# Side-chain swaps in a nanobody against a NIPSNAP domain

The target is a NIPSNAP domain-containing protein from Chloroflexota.

Target sequence: MIVERLVFTAKFGQGDTVVTAFKEWQERFNARFGLSARLLVDVTGPMFTVVVENEYRDMAHMAEVGARERAFFAEPEFQQWFARWSNAVEQGARELYEVVA

Starting nanobody, numbered sequentially along the chain: QVQLQESGGGLVQPGGSLRLSCAASGDTSDIYMVGWYRQAPGHQRELVAVKFSNGYTDYTESVKGRFTISRDNARKMVYLQMNSLKPEDTAVYYCNANKIIDTEEEWREYNYWGQGTQVTVSS

Predicted structure:
Amino acid sequence: MIVERLVFTAKFGQGDTVVTAFKEWQERFNARFGLSARLLVDVTGPMFTVVVENEYRDMAHMAEVGARERAFFAEPEFQQWFARWSNAVEQGARELYEVVA
Amino acid sequence: QVQLQESGGGLVQPGGSLRLSCAASGDTSDIYMVGWYRQAPGHQRELVAVKFSNGYTDYTESVKGRFTISRDNARKMVYLQMNSLKPEDTAVYYCNANKIIDTEEEWREYNYWGQGTQVTVSS
Repeated sequence: MIVERLVFTAKFGQGDTVVTAFKEWQERFNARFGLSARLLVDVTGPMFTVVVENEYRDMAHMAEVGARERAFFAEPEFQQWFARWSNAVEQGARELYEVVA
Repeated sequence: QVQLQESGGGLVQPGGSLRLSCAASGDTSDIYMVGWYRQAPGHQRELVAVKFSNGYTDYTESVKGRFTISRDNARKMVYLQMNSLKPEDTAVYYCNANKIIDTEEEWREYNYWGQGTQVTVSS
């Protein structure tokens, strides 16, 4: 099992914008990809951190979903959603973990 | 890294036109979205126009039909053509670029901003 963590550094005071956007993603687009993300924010550590966690059966499953997501990136519905929050982020990065226990 | 520098702002009468330019330098190969934002005194910075790498564009409602975003990849330029300007368009205008690196091994996102150019619409 693979855990994907999308780690966003939001601008000062803009963490809520990012969280709201990903809650909206789950309501509008979850059926398309079959994923249920956990949304996490900092309690300690760097302020205004938002983490979106997804689970995949394996790397092949993640690659399959990723291909469908990239195809969706070209659709206006995705791009309208993306434009509403992406500039509230200074940077974002993906981290991948294997579940061993 | 990507560096952005705006130009073309100034003072213009209501009904006039301006063309803002944004010169990009550095590694511009993976820019996914470019945009123009504006900030009036006492207000938050707001989206004006965006253009995605596939050509999709969108505008805030108050500028639709009056403003046009365009991009020249060969010259590394982003433009905002502003027509039929109104006093409510007075703001500092910022260029933005969103860069995404997306490989099987790595996904990263960065936003880059210019320092802004003042647009003033008054008699």

All structures and effects on binding described here are computed estimates, and none has been tested by experiment.

1. The first step applies F52L/E104D to the starting nanobody. Phe52 in CDR2 lies against target Gln79 and Phe82, while Glu104 in CDR3 grazes target Arg94. The variant ranks far lower than the parent, the best design so far, and yields no reliable bound model. Losing the aromatic ring may matter, but the swaps cannot be separated.

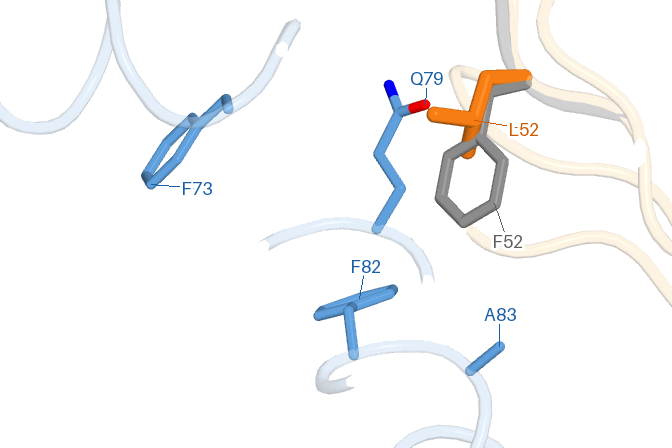
F52L on the parent's pose near target Gln79 and Phe82, with the old side chain gray, the new one orange and target residues blue. In every panel, a dashed line is a polar contact in that particular model; the text goes by what most predictions agree on, which may be fewer bonds.

2. E104F changes only the glutamate at the edge of target Arg94. It is predicted to destabilize the complex. The new ring reaches target Met59, so an added hydrophobic contact does not guarantee a gain; the contacts leave the decline unexplained.

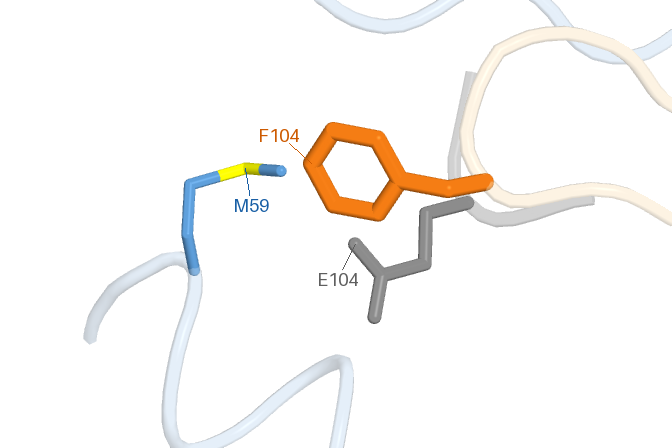
E104F with target Met59.

3. F52Y/Y110D adds a hydroxyl to the ring beside target Gln79 and Phe82, and replaces the CDR3 tyrosine resting on target Gln91. The design ranks much lower, with its placement uncertain. The hydroxyl may fit poorly, or the new charge may be unwelcome.

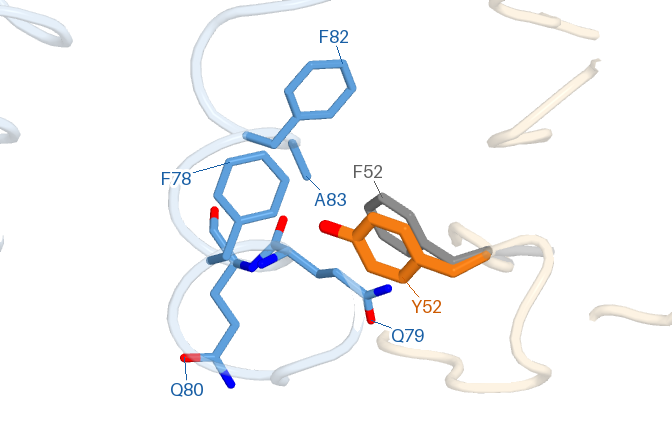
F52Y on the parent's pose near target Gln79, Phe82 and Ala83.

4. Y32L/Y56E replaces two tyrosines. Tyr32 in CDR1 hydrogen-bonds to the backbone of target Phe73 and touches Phe78 and Phe82; Tyr56 in CDR2 covers target Pro76, Gln79 and Gln80, hydrogen-bonding to the last. The pair is predicted to destabilize the complex severely. No dependable pose emerges, perhaps because neither replacement offers a broad ring to this helical surface.

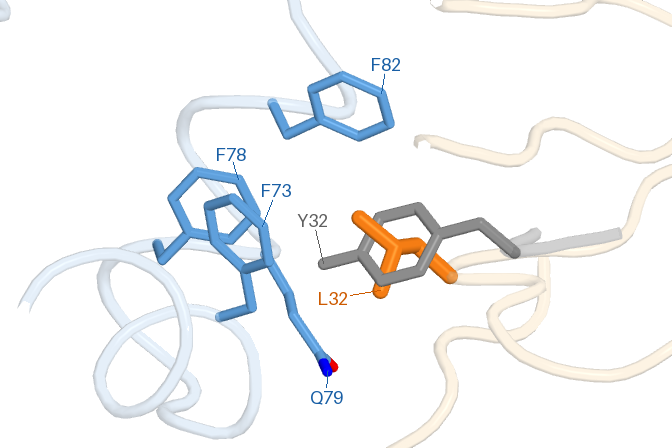
Y32L with target Phe73, Phe78 and Phe82.

5. N98E/N111R alters two CDR3 asparagines. Asn98 contacts target Phe82, and Asn111 hydrogen-bonds to the target backbone at Ser86, Val89 and Glu90. The ranking falls steeply, and the binding geometry is unresolved. Longer, charged side chains plausibly fit badly where small neutral amides sat.

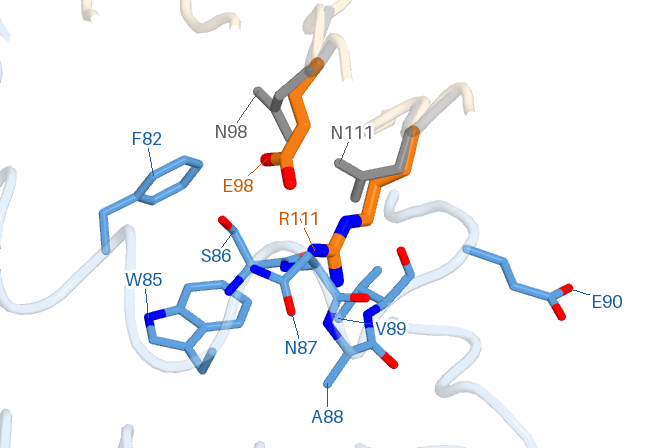
N98E/N111R on the parent's pose near target Phe82, Ser86, Val89 and Glu90.

6. F52L/N98D changes two nanobody residues that both touch target Phe82. This variant ranks far below the parent and has no trustworthy pose. Aspartate keeps the shape of asparagine but could bury a charge against the target's ring, while leucine reduces the covering surface. Either could be responsible.

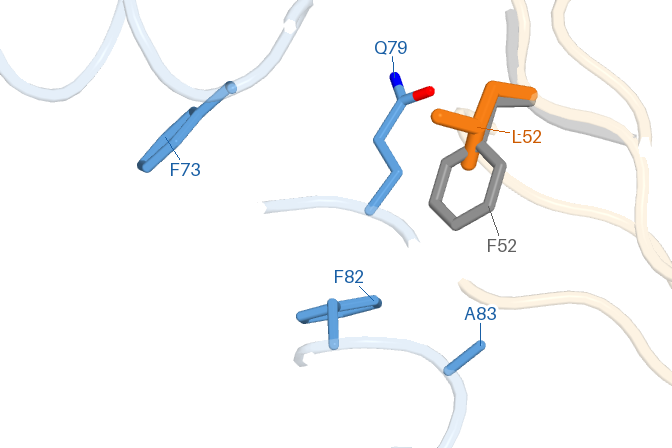
F52L on the parent's pose near target Gln79 and Phe82.

7. W107D/E109R falls where CDR3 pairs with a target strand. Trp107 contacts target Leu6, Phe8, Gly92, Ala93 and Arg94, with a main-chain hydrogen bond to Arg94; Glu109 touches target Phe82 and bonds likewise to Gly92. A large destabilization is predicted, without a credible bound model. Aspartate is unlikely to fill the indole's place, though the charge reversal at 109 may also contribute.

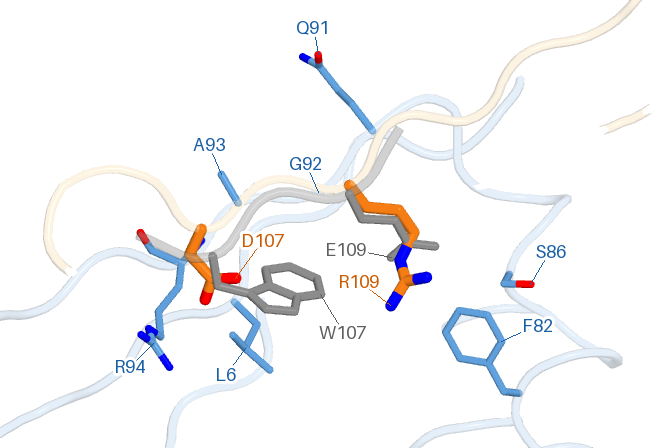
W107D/E109R on the parent's pose near target Leu6, Phe82, Gly92 and Arg94.

8. D58G removes a CDR2 side chain that only brushes target Gln80. The design ranks much lower and cannot be placed with confidence. So faint a contact does not explain this; glycine may loosen the nanobody's own structure.

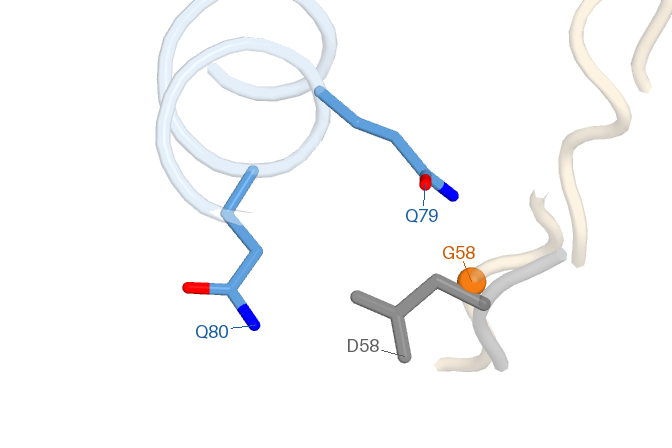
D58G with target Gln79 and Gln80.

9. Y32K/N111D replaces the tyrosine beside target Phe73, Phe78 and Phe82, and the asparagine bonded to the target backbone at Ser86, Val89 and Glu90. The swaps are predicted to destabilize the complex greatly, leaving its geometry uncertain. Lysine would bring charge to an aromatic patch, and aspartate's side chain cannot donate hydrogen bonds to backbone carbonyls.

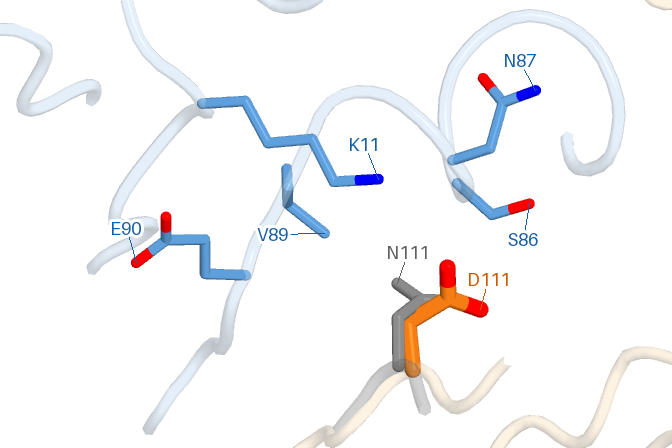
N111D with target Ser86, Val89 and Glu90.

10. F52W enlarges the ring that meets target Gln79 and Phe82. The variant ranks far lower, and no convincing pose is found. This single swap shows that aromatic character is not enough here; the site probably fits phenylalanine closely.

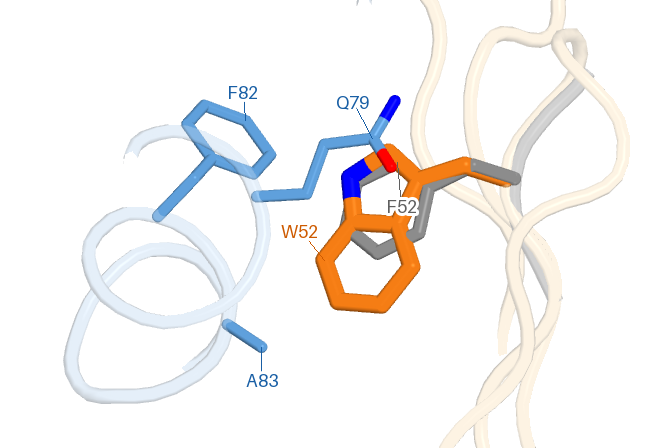
F52W on the parent's pose near target Gln79, Phe82 and Ala83.

11. E109Q/Y110T neutralizes the glutamate next to target Phe82 and Gly92, and shortens the residue lying on target Gln91. The pair is predicted to stabilize the complex and becomes the parent. Gln109 keeps the Phe82 contact and the main-chain bond to Gly92, while Thr110 only skims target Glu90 and Gln91. Removing charge beside an aromatic ring may help, as may threonine's preference for strands.

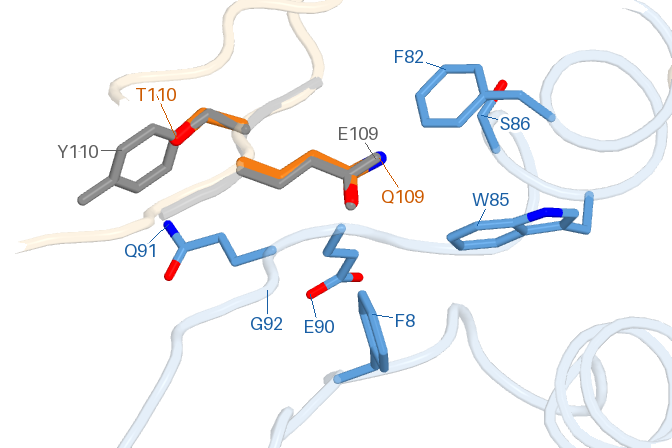
E109Q/Y110T with target Phe82, Glu90, Gln91 and Gly92.

12. N98D/D102G changes the asparagine against target Phe82 and the CDR3 aspartate that forms a salt bridge with target Arg70. The result ranks far below the new parent, with no reliable pose. Losing the salt bridge may be costly, and an acid at 98 again accompanies a large drop, although it is never tested alone.

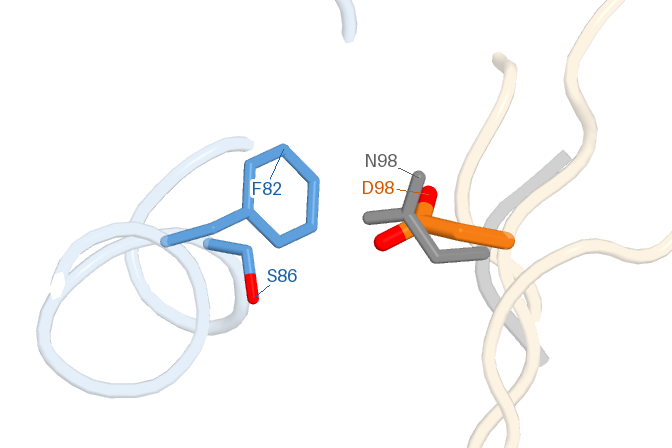
N98D on the parent's pose near target Phe82 and Ser86.

13. N54F/R108Y introduces two rings. Asn54 in CDR2 hydrogen-bonds to target Gln79 and the backbone of Ala74, whereas Arg108 in CDR3 lightly touches target Gly92 and Ala93. The predicted destabilization is large, and the pose is indeterminate. Crowding at either position is a possible cause.

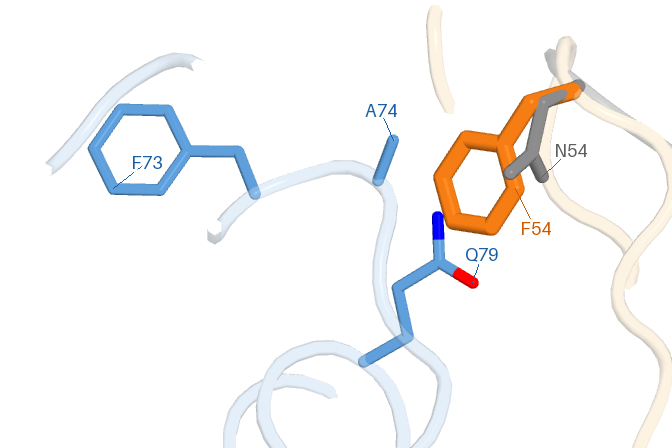
N54F on the parent's pose near target Phe73, Ala74 and Gln79.

14. D58G returns on the current parent, where Asp58 still just reaches target Gln80. It ranks lower, though by less than in step 8. Gly58 has no persistent target contact; nanobody Met33 loses its contact with target Ala83, while Asp102 gains packing against target Arg70. These distant changes suggest that Asp58 helps indirectly, by supporting the binding surface.

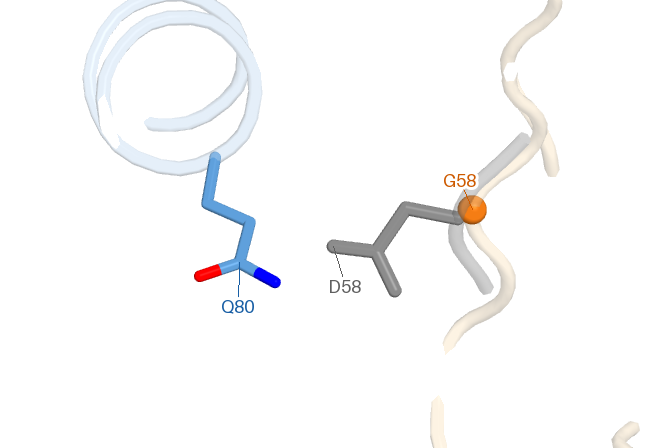
D58G with target Gln80.

15. E104P places proline at the CDR3 position that grazes target Arg94. The swap is predicted to stabilize the complex and is carried forward. The backbone of Pro104 now hydrogen-bonds to Arg94. Proline may hold the loop in a shape suited to that bond, a constraint that phenylalanine could not supply in step 2.

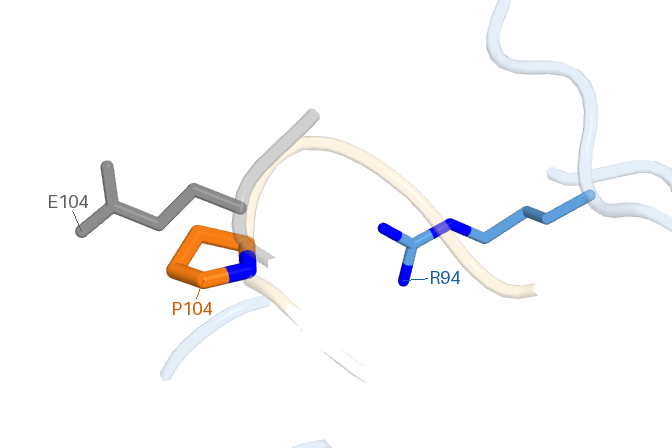
E104P with target Arg94.

16. Y32F/Q109M removes the hydroxyl from the tyrosine bonded to the backbone of target Phe73, and replaces the glutamine beside target Phe82 and Gly92. The design ranks higher and becomes the parent. Phe32 gives up the hydrogen bond but stays against Phe78 and Phe82. Met109 retains its predecessor's contacts and also reaches target Phe8, Trp85 and Val89. Filling this hydrophobic pocket is a likely benefit, though neither swap is isolated.

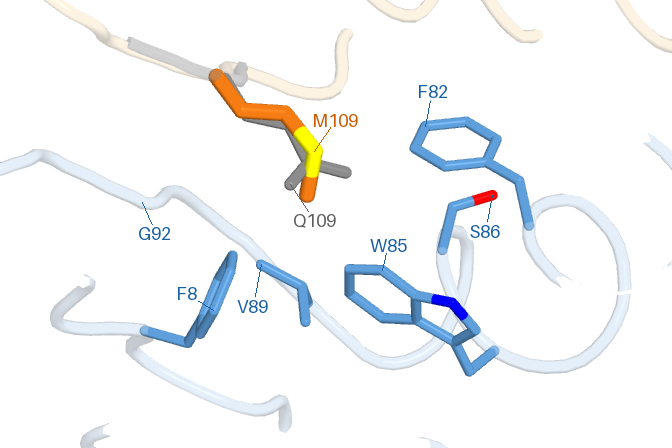
Q109M with target Phe8, Phe82, Trp85 and Val89.

17. D58P/R108G alters two nanobody residues with marginal contacts, Asp58 to target Gln80 and Arg108 to target Gly92 and Ala93. The pair is predicted to destabilize the complex. Pro58 makes no lasting contact and Gly108 still skims the same strand, but nanobody Thr103 loses its backbone hydrogen bond to target Arg94. Glycine may slacken CDR3, and removing Asp58 is already unfavorable in steps 8 and 14.

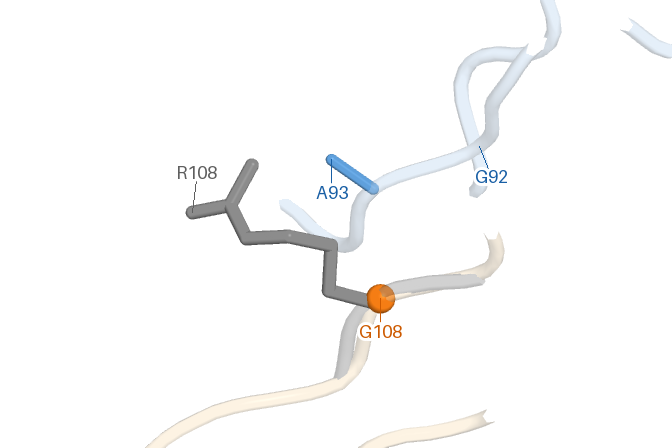
R108G with target Gly92 and Ala93.

18. N54G deletes the amide that hydrogen-bonds to target Ala74 and Gln79. The ranking is essentially unchanged, and the parent is retained. Gly54 makes no steady contact, so those bonds appear to contribute little overall, perhaps because water can replace them. The drop in step 13 therefore more likely reflects the added rings or the loss of Arg108.

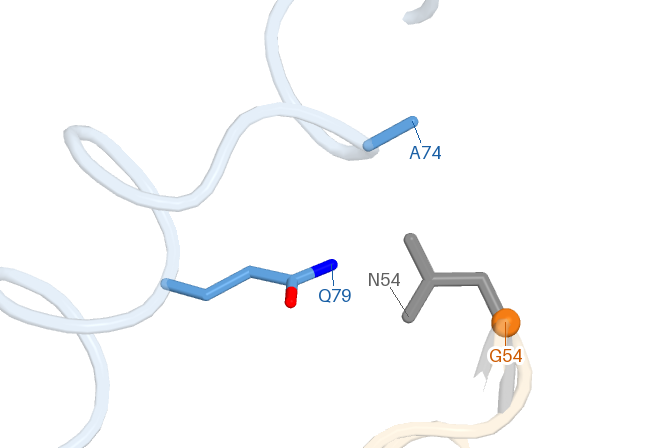
N54G with target Ala74 and Gln79.

19. F52L/T103A shrinks the residue against target Gln79 and Phe82, along with the CDR3 threonine whose backbone bonds to target Arg94. The variant ranks far lower. Ala103 preserves the backbone bond, while Leu52 keeps Gln79 but loses Phe82. That loss is the likelier cause, consistent with every Leu52 variant, although each carries a second swap.

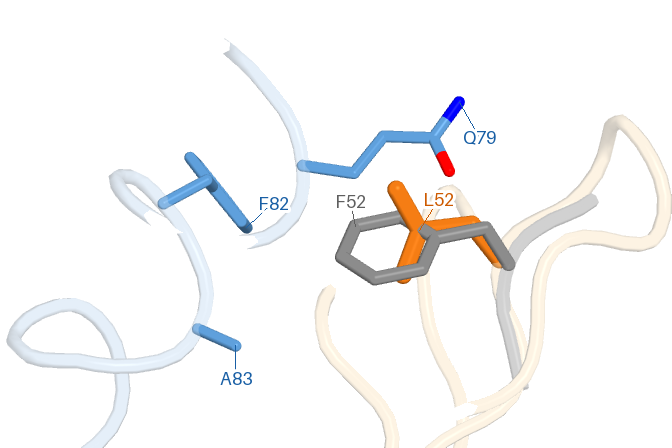
F52L with target Gln79, Phe82 and Ala83.

The best design is the one from step 16, which differs from the start by Y32F/E104P/E109M/Y110T. It ranks far higher than the starting nanobody, and its interface is predicted with confidence.

Final sequence: QVQLQESGGGLVQPGGSLRLSCAASGDTSDIFMVGWYRQAPGHQRELVAVKFSNGYTDYTESVKGRFTISRDNARKMVYLQMNSLKPEDTAVYYCNANKIIDTPEEWRMTNYWGQGTQVTVSS

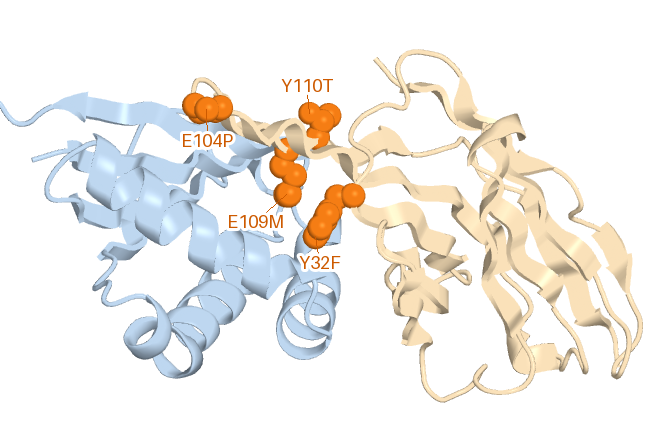
The final complex, with the target pale blue, the nanobody pale orange and the side chains that differ from the start as orange spheres.

The predictions favor a close, uncharged enclosure of target Phe82, supplied by nanobody Phe32, Met33, Phe52, Asn98, Ile100 and Met109. Position 52 does best with phenylalanine, since every variant with leucine, tyrosine or tryptophan there ranks far lower. Position 32 appears to need its ring more than its hydroxyl, and 109 suits a flexible hydrophobic side chain that reaches target Phe8, Trp85 and Val89.

The models also favor keeping CDR3 paired with the target strand from Glu90 to Arg94, with a large aromatic residue at 107, a neutral amide at 111 and proline at 104. Nanobody Tyr56 against the target helix and Asp102 opposite target Arg70 are worth retaining, though the evidence for these, as for 107 and 111, comes from paired swaps. Position 54 tolerates glycine, and 110 can be as small as threonine.

The changes to avoid, by these predictions, are new charges at 32, 98 and 111, phenylalanine at 104, and removal of Asp58, which seems to matter despite scarcely meeting the target.